The target was a bacterial phosphoribosylglycinamide formyltransferase 2, possibly a single domain of it, with the sequence: MKIGTPLSPNATRVMLLGSGELGKEVIIALQRLGVEVIAVDRYANAPGHQVAHRSHVIDMTNSDTLLNLVKLEKPHYIVPEIEAINTDVLAQIEKSGDAIVIPTVKAVQLTMTEKVFAI

The starting antibody Fv, with heavy (H:) and light (L:) chains each numbered sequentially, was: VH: QVQLVQSGAEVKKPGASVKVSCKASGYTFEKSEIHWVRQAPGQGLEWMGRINVQYARRKYAPRLQDRVTMTRDTSTSTVYMELSSLRSEDTAVYYCAREDLTLEPPVETFEYWGQGTTVTVSS VL: DVVMTQSPLSLPVTLGQPASISCKSSQSLNSKTYLGYLNWFQQRPGQSPRRLIYKISKRASGVPDRFSGSGSGTDFTLKISRVEAEDVGVYYCMQEGLSSYTFGQGTRLEIK

All structures and binding outcomes described here were predicted by computer, and none was measured.

The first candidate, L:Gly97Ser in CDR-L3, ranked about the same as the starting design, which remained the running best. The glycine had made no steady contact, and the serine only grazed target Gln92. Elsewhere, H:Leu103 settled against target Leu72, while L:Ser99 lost its hydrogen bond to target Asp98, changes that may have offset each other.

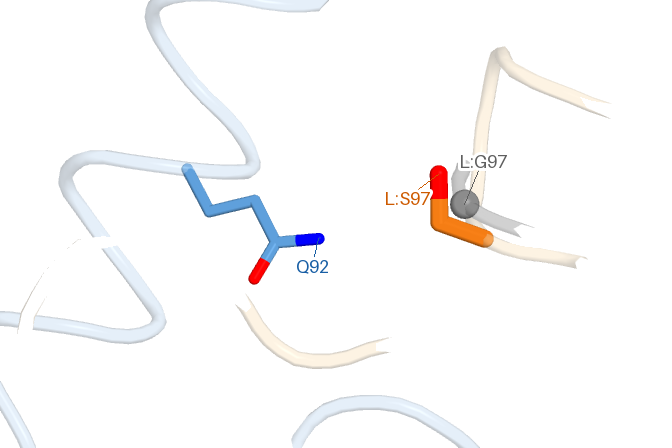
L:Gly97Ser beside target Gln92, with the old side chain in gray, the new one in orange and the target in blue. Dashes in these pictures mark polar contacts in a single prediction; the text follows the consensus of the predictions, so the two can differ.

The replacement L:Tyr37Asn in CDR-L1 was predicted to be harmful and was dropped. The tyrosine had lain against target Asp64 and formed a hydrogen bond with it. Asparagine can also donate hydrogen bonds, but it was probably too short to stand in for the ring and its hydroxyl. The variant could not be placed reliably, so its own contacts were unknown.

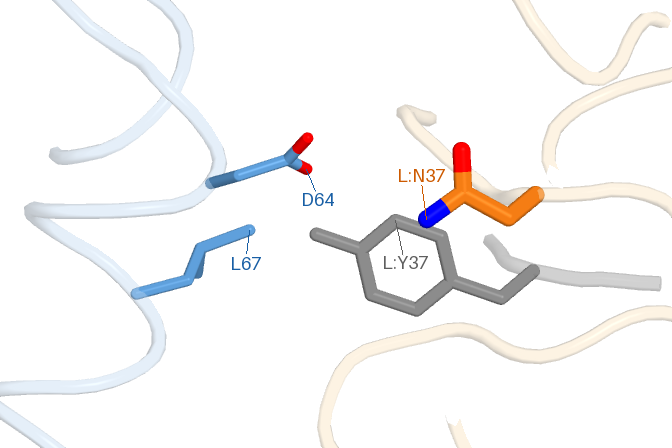
L:Tyr37Asn with target Asp64 and Leu67.

With H:Leu101Gly in CDR-H3, the design ranked far worse, and the leucine stayed. It had only brushed target Lys71 and Leu72, too little to explain so large a loss, and the variant gave no trustworthy pose. One possibility is that glycine, with its flexible backbone and lack of a side chain, loosened the loop.

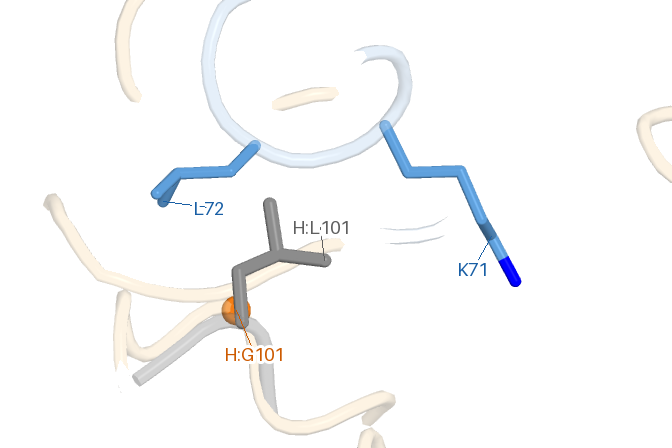
H:Leu101Gly laid onto the earlier design's pose, with target Lys71 and Leu72.

H:Gln54Arg in CDR-H2 ranked better and became the running best. The glutamine had had no steady partner, and the new arginine lay near target Arg54, a pairing of like charges that did not explain the gain. In CDR-H3, however, H:Leu103 now rested against target Asn68, Leu69 and Leu72. The benefit may therefore have been indirect, arising from better coverage of this partly hydrophobic helix.

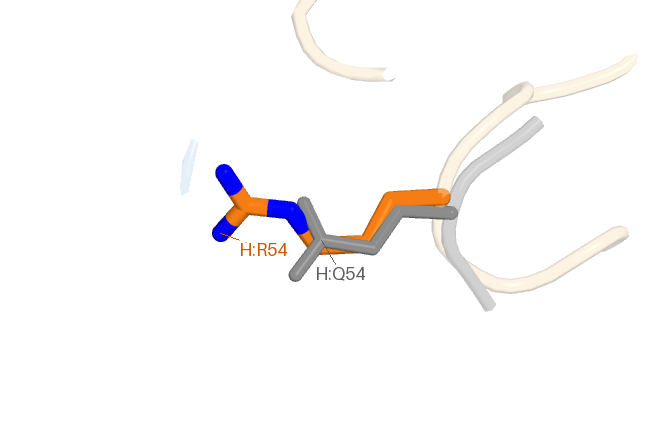
H:Gln54Arg, with no target residue close enough to be drawn.

At the neighbouring position, H:Tyr55Ile was predicted to be very harmful and was rejected. The tyrosine had leaned on target Arg13 and Lys74, whereas no dependable arrangement emerged with isoleucine. An aromatic ring offers a broad, electron-rich face to long, positively charged side chains, which a shorter, branched hydrocarbon probably could not reproduce.

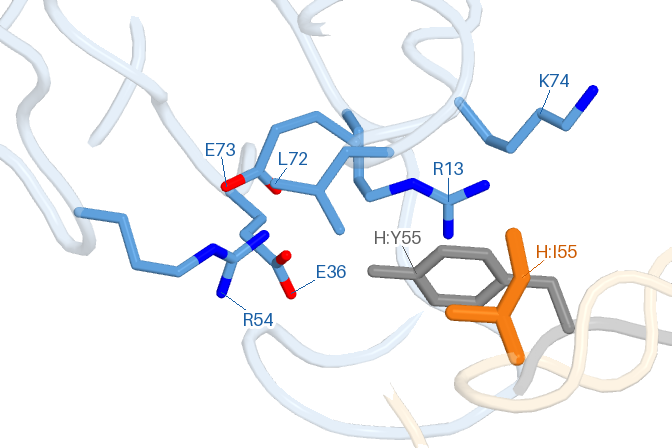
H:Tyr55Ile among target residues including Arg13, Glu73 and Lys74.

The candidate carrying H:Val107Gly in CDR-H3 ranked better and was carried forward. Although the valine had touched target Asn68 in the starting design, it had no steady contact in the running best, and neither did the glycine. H:Arg57 gained packing against target Lys74, and L:Leu35 lost its contact with target Ser63. These shifts offered no clear explanation, though removing a branched side chain may have let the loop sit more comfortably beside the helix.

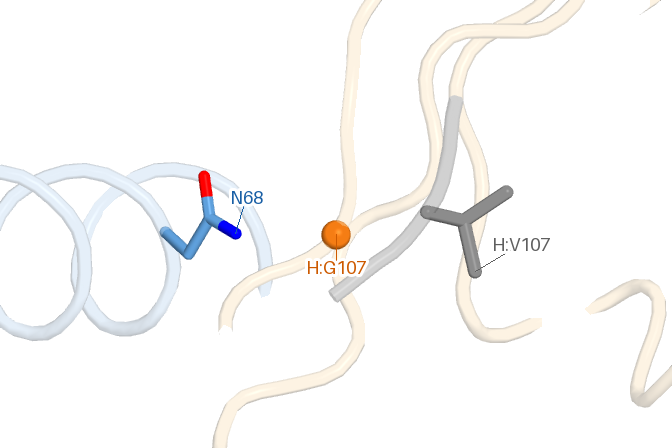
H:Val107Gly near target Asn68.

H:Lys31Trp in CDR-H1 ranked worse and was not kept. The lysine had only skimmed target Leu72, and the tryptophan packed against it, as suits a large nonpolar ring. On the light chain, L:Leu35 gained contact with target Leu67, but L:Tyr37 no longer lay against target Asp64. The added bulk may have shifted the binder, improving one contact at the expense of a more useful one.

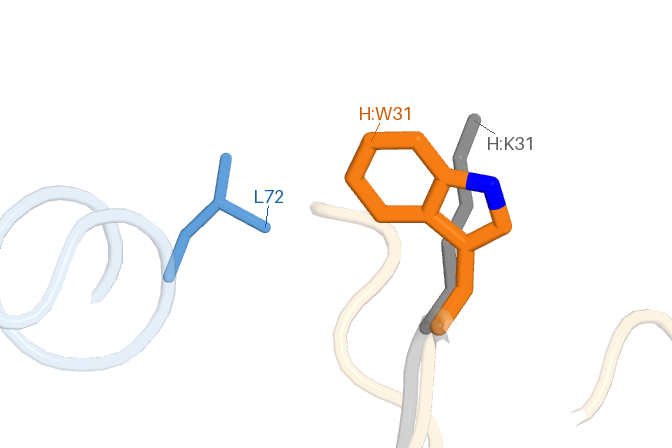
H:Lys31Trp and target Leu72, with the old binder laid onto the new pose.

The conservative replacement H:Arg54Lys was predicted to be harmless but no improvement, so arginine was retained. Like the arginine, the lysine placed a positive charge near target Arg54, and no other contacts changed. This suggested that a long, basic side chain mattered more here than arginine's particular end group.

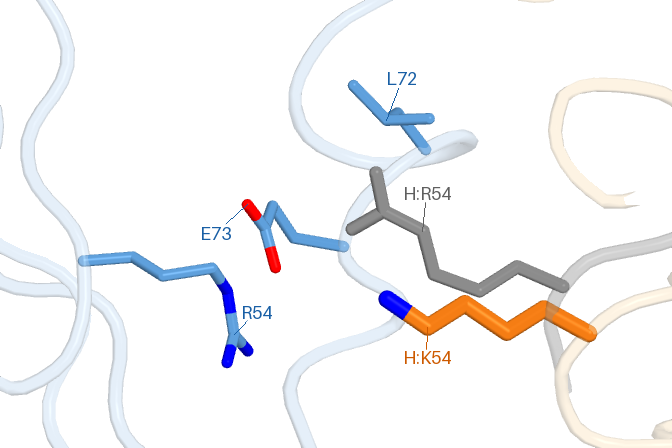
H:Arg54Lys with target Arg54, Leu72 and Glu73.

L:Thr33Leu in CDR-L1 left the ranking essentially unchanged and was not adopted. The threonine had lightly touched target Gln92 and Lys95. In the variant, the backbones of L:Leu33 and L:Lys32 formed hydrogen bonds to target Gln92, and L:Leu35 packed against the same residue. None of these contacts used the new side chain, and together they brought no evident advantage.

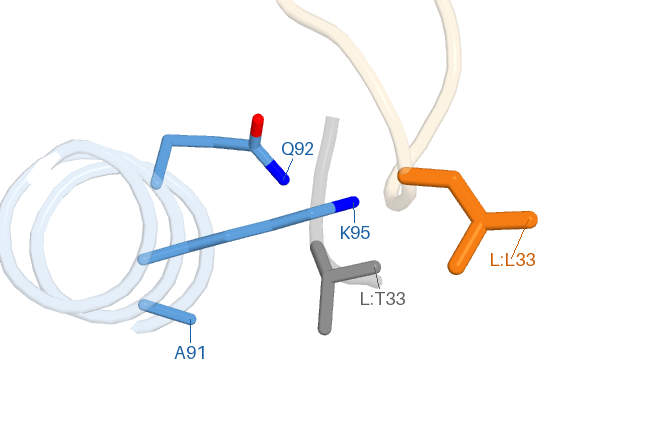
L:Thr33Leu beside target Ala91, Gln92 and Lys95.

H:Arg57Ser in CDR-H2 was predicted to be helpful and gave a new running best. The arginine had packed against target Lys74 and hydrogen-bonded to the backbone of target Lys74 and Asp98, but it had also held its charge close to target Arg13. The serine kept only a glancing contact with that lysine.

Meanwhile, H:Tyr55 gained a hydrogen bond to the backbone of target Glu73, H:Leu103 reached target His56, and the H:Gly107 backbone bonded to target Asn68. The salt bridge from H:Glu33 to target Lys74 was lost, as was the backbone hydrogen bond from L:Leu35 to target Gln92. Removing bulk and positive charge beside a basic patch plausibly allowed a better fit that outweighed these losses.

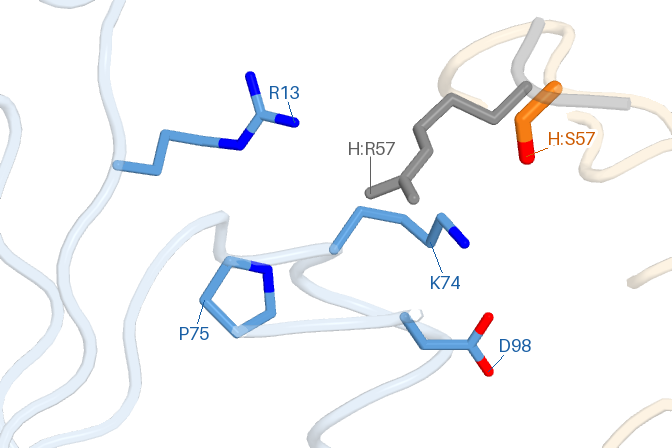
H:Arg57Ser with target Arg13, Lys74, Pro75 and Asp98.

The candidate with L:Tyr101His in CDR-L3 ranked level with the running best, which kept its tyrosine. That residue had hydrogen-bonded to target Lys71, whereas the shorter histidine found no steady partner. The contacts of H:Leu103 with target His56 and of H:Gly107 with target Asn68 also disappeared, while L:Leu35 regained its backbone bond to target Gln92. The tyrosine's hydrogen bond thus appeared dispensable in this setting.

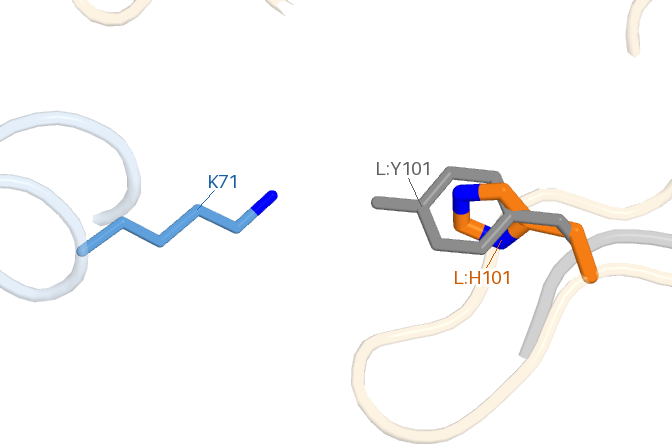
L:Tyr101His near target Lys71.

H:Thr28Asn in CDR-H1 made no appreciable difference and was set aside. Neither polar side chain engaged the target steadily, as expected of a position outside the interface. The only contact lost was that between L:Leu98 and target Ser96.

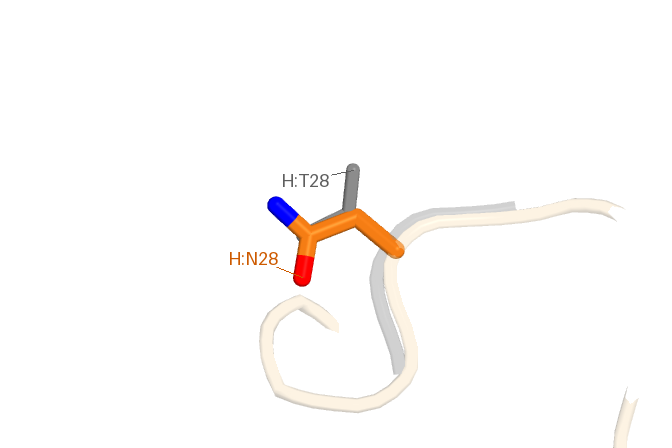
H:Thr28Asn, with no target residue within drawing range.

The design ranked worse with H:Arg54Thr, so arginine again stayed. By this stage H:Arg54, though still near target Arg54, formed a salt bridge with target Glu73. Threonine made no steady contact. H:Lys31 also lost its packing against target Leu72, and target Lys71 lost both its backbone hydrogen bond from H:Asn52 and its packing with H:Glu99. Gains elsewhere, including the restored salt bridge from H:Glu33 to target Lys74, did not compensate. Alongside the glutamine and lysine results, this suggested that reach and positive charge were worth the nearby repulsion.

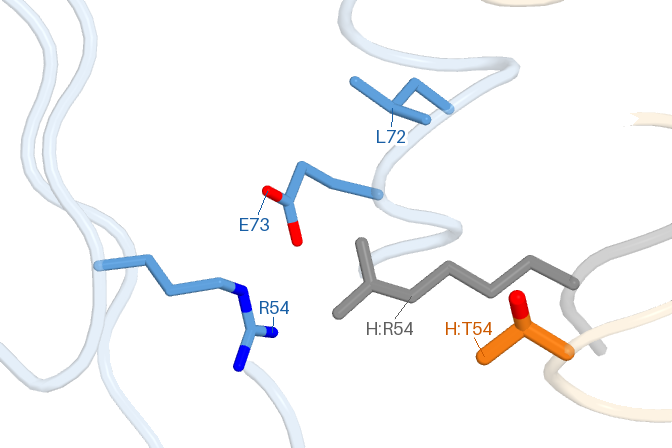
H:Arg54Thr with target Arg54, Leu72 and Glu73.

L:Thr33Asp was predicted to be harmless, without displacing the running best. The threonine now made backbone hydrogen bonds with target Gln92 and Lys95. Aspartate merely grazed that lysine and formed no salt bridge despite its opposite charge, while L:Leu98 lost contact with target Leu67. Since polar, nonpolar and acidic residues had all ranked alike, the side chain here seemed to matter little.

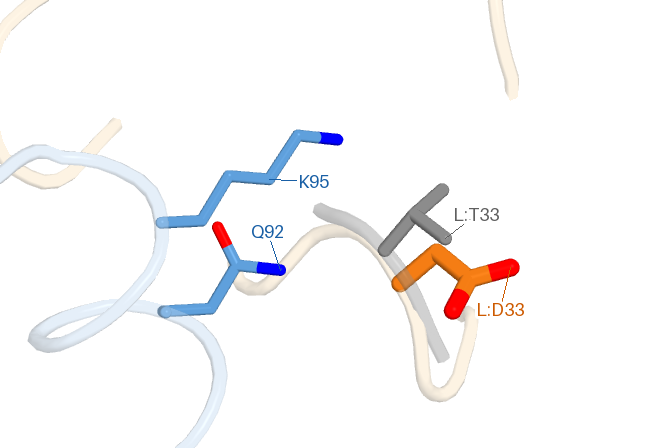
L:Thr33Asp beside target Gln92 and Lys95.

H:Gly107Thr ranked worse and was discarded. Glycine had bonded to target Asn68 through its backbone, and threonine both hydrogen-bonded to that residue and packed against it. Along the same loop, however, H:Leu103 lost target His56 and H:Pro106 lost target Asp64. Threonine and valine both branch close to the backbone and both ranked below glycine, which suggested that such bulk hindered the seating of CDR-H3.

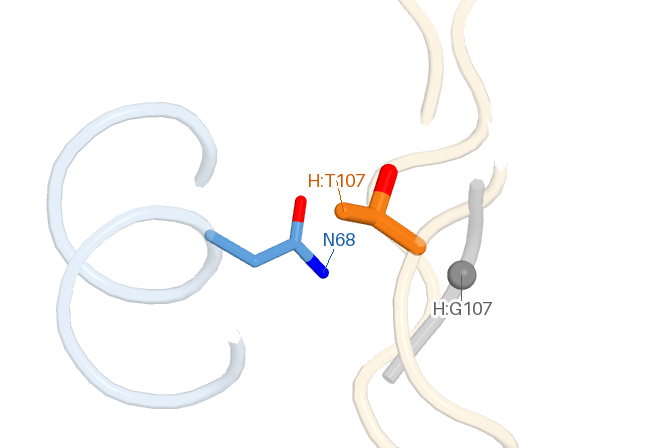
H:Gly107Thr near target Asn68.

The best design overall combined H:Gln54Arg, H:Arg57Ser and H:Val107Gly. It ranked far better than the starting design, and its interface was predicted with moderate confidence. Its sequence was: VH: QVQLVQSGAEVKKPGASVKVSCKASGYTFEKSEIHWVRQAPGQGLEWMGRINVRYASRKYAPRLQDRVTMTRDTSTSTVYMELSSLRSEDTAVYYCAREDLTLEPPGETFEYWGQGTTVTVSS VL: DVVMTQSPLSLPVTLGQPASISCKSSQSLNSKTYLGYLNWFQQRPGQSPRRLIYKISKRASGVPDRFSGSGSGTDFTLKISRVEAEDVGVYYCMQEGLSSYTFGQGTRLEIK

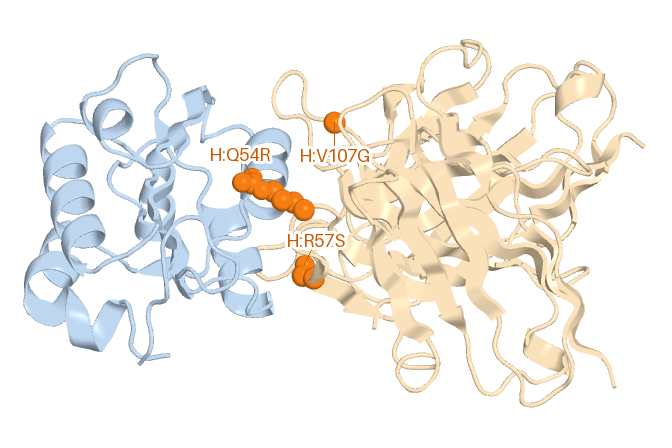
The whole final complex, with the target in pale blue, the binder in pale orange and the side chains that differ from the start as orange spheres.

Taken together, the predictions favored a binder that laid CDR-H3 along the target helix spanning Ser63 to Glu73. Nonpolar side chains suited this surface, with H:Leu101 against target Lys71 and Leu72, and H:Leu103 against target His56, Asn68, Leu69 and Leu72. The loop's backbone hydrogen-bonded to target Asn68, and glycine was the preferred residue at H:107. Two tyrosines flanked the loop, L:Tyr37 at target Ser63 and Asp64, and H:Tyr55 at target Arg13, Glu73 and Lys74. CDR-H2 fared best with a long, basic residue at H:54, within reach of target Glu73, and a small, neutral one at H:57. Salt bridges from H:Glu99 to target Lys71 and from L:Lys55 to target Asp64, and packing of L:Leu98 against target Leu67 and Ile93, also supported the modelled interface, although these positions, like H:103, were never varied.

The predictions disfavored trading either flanking tyrosine for the smaller residues tried, stripping the side chain from H:Leu101, or placing tryptophan at H:31, threonine at H:54 or a branched residue at H:107. The replacements at H:28, L:33, L:97 and L:101 were tolerated without benefit. Extra contact at the replaced residue was a poor guide on its own, and the fit of the surrounding loops appeared to count for more.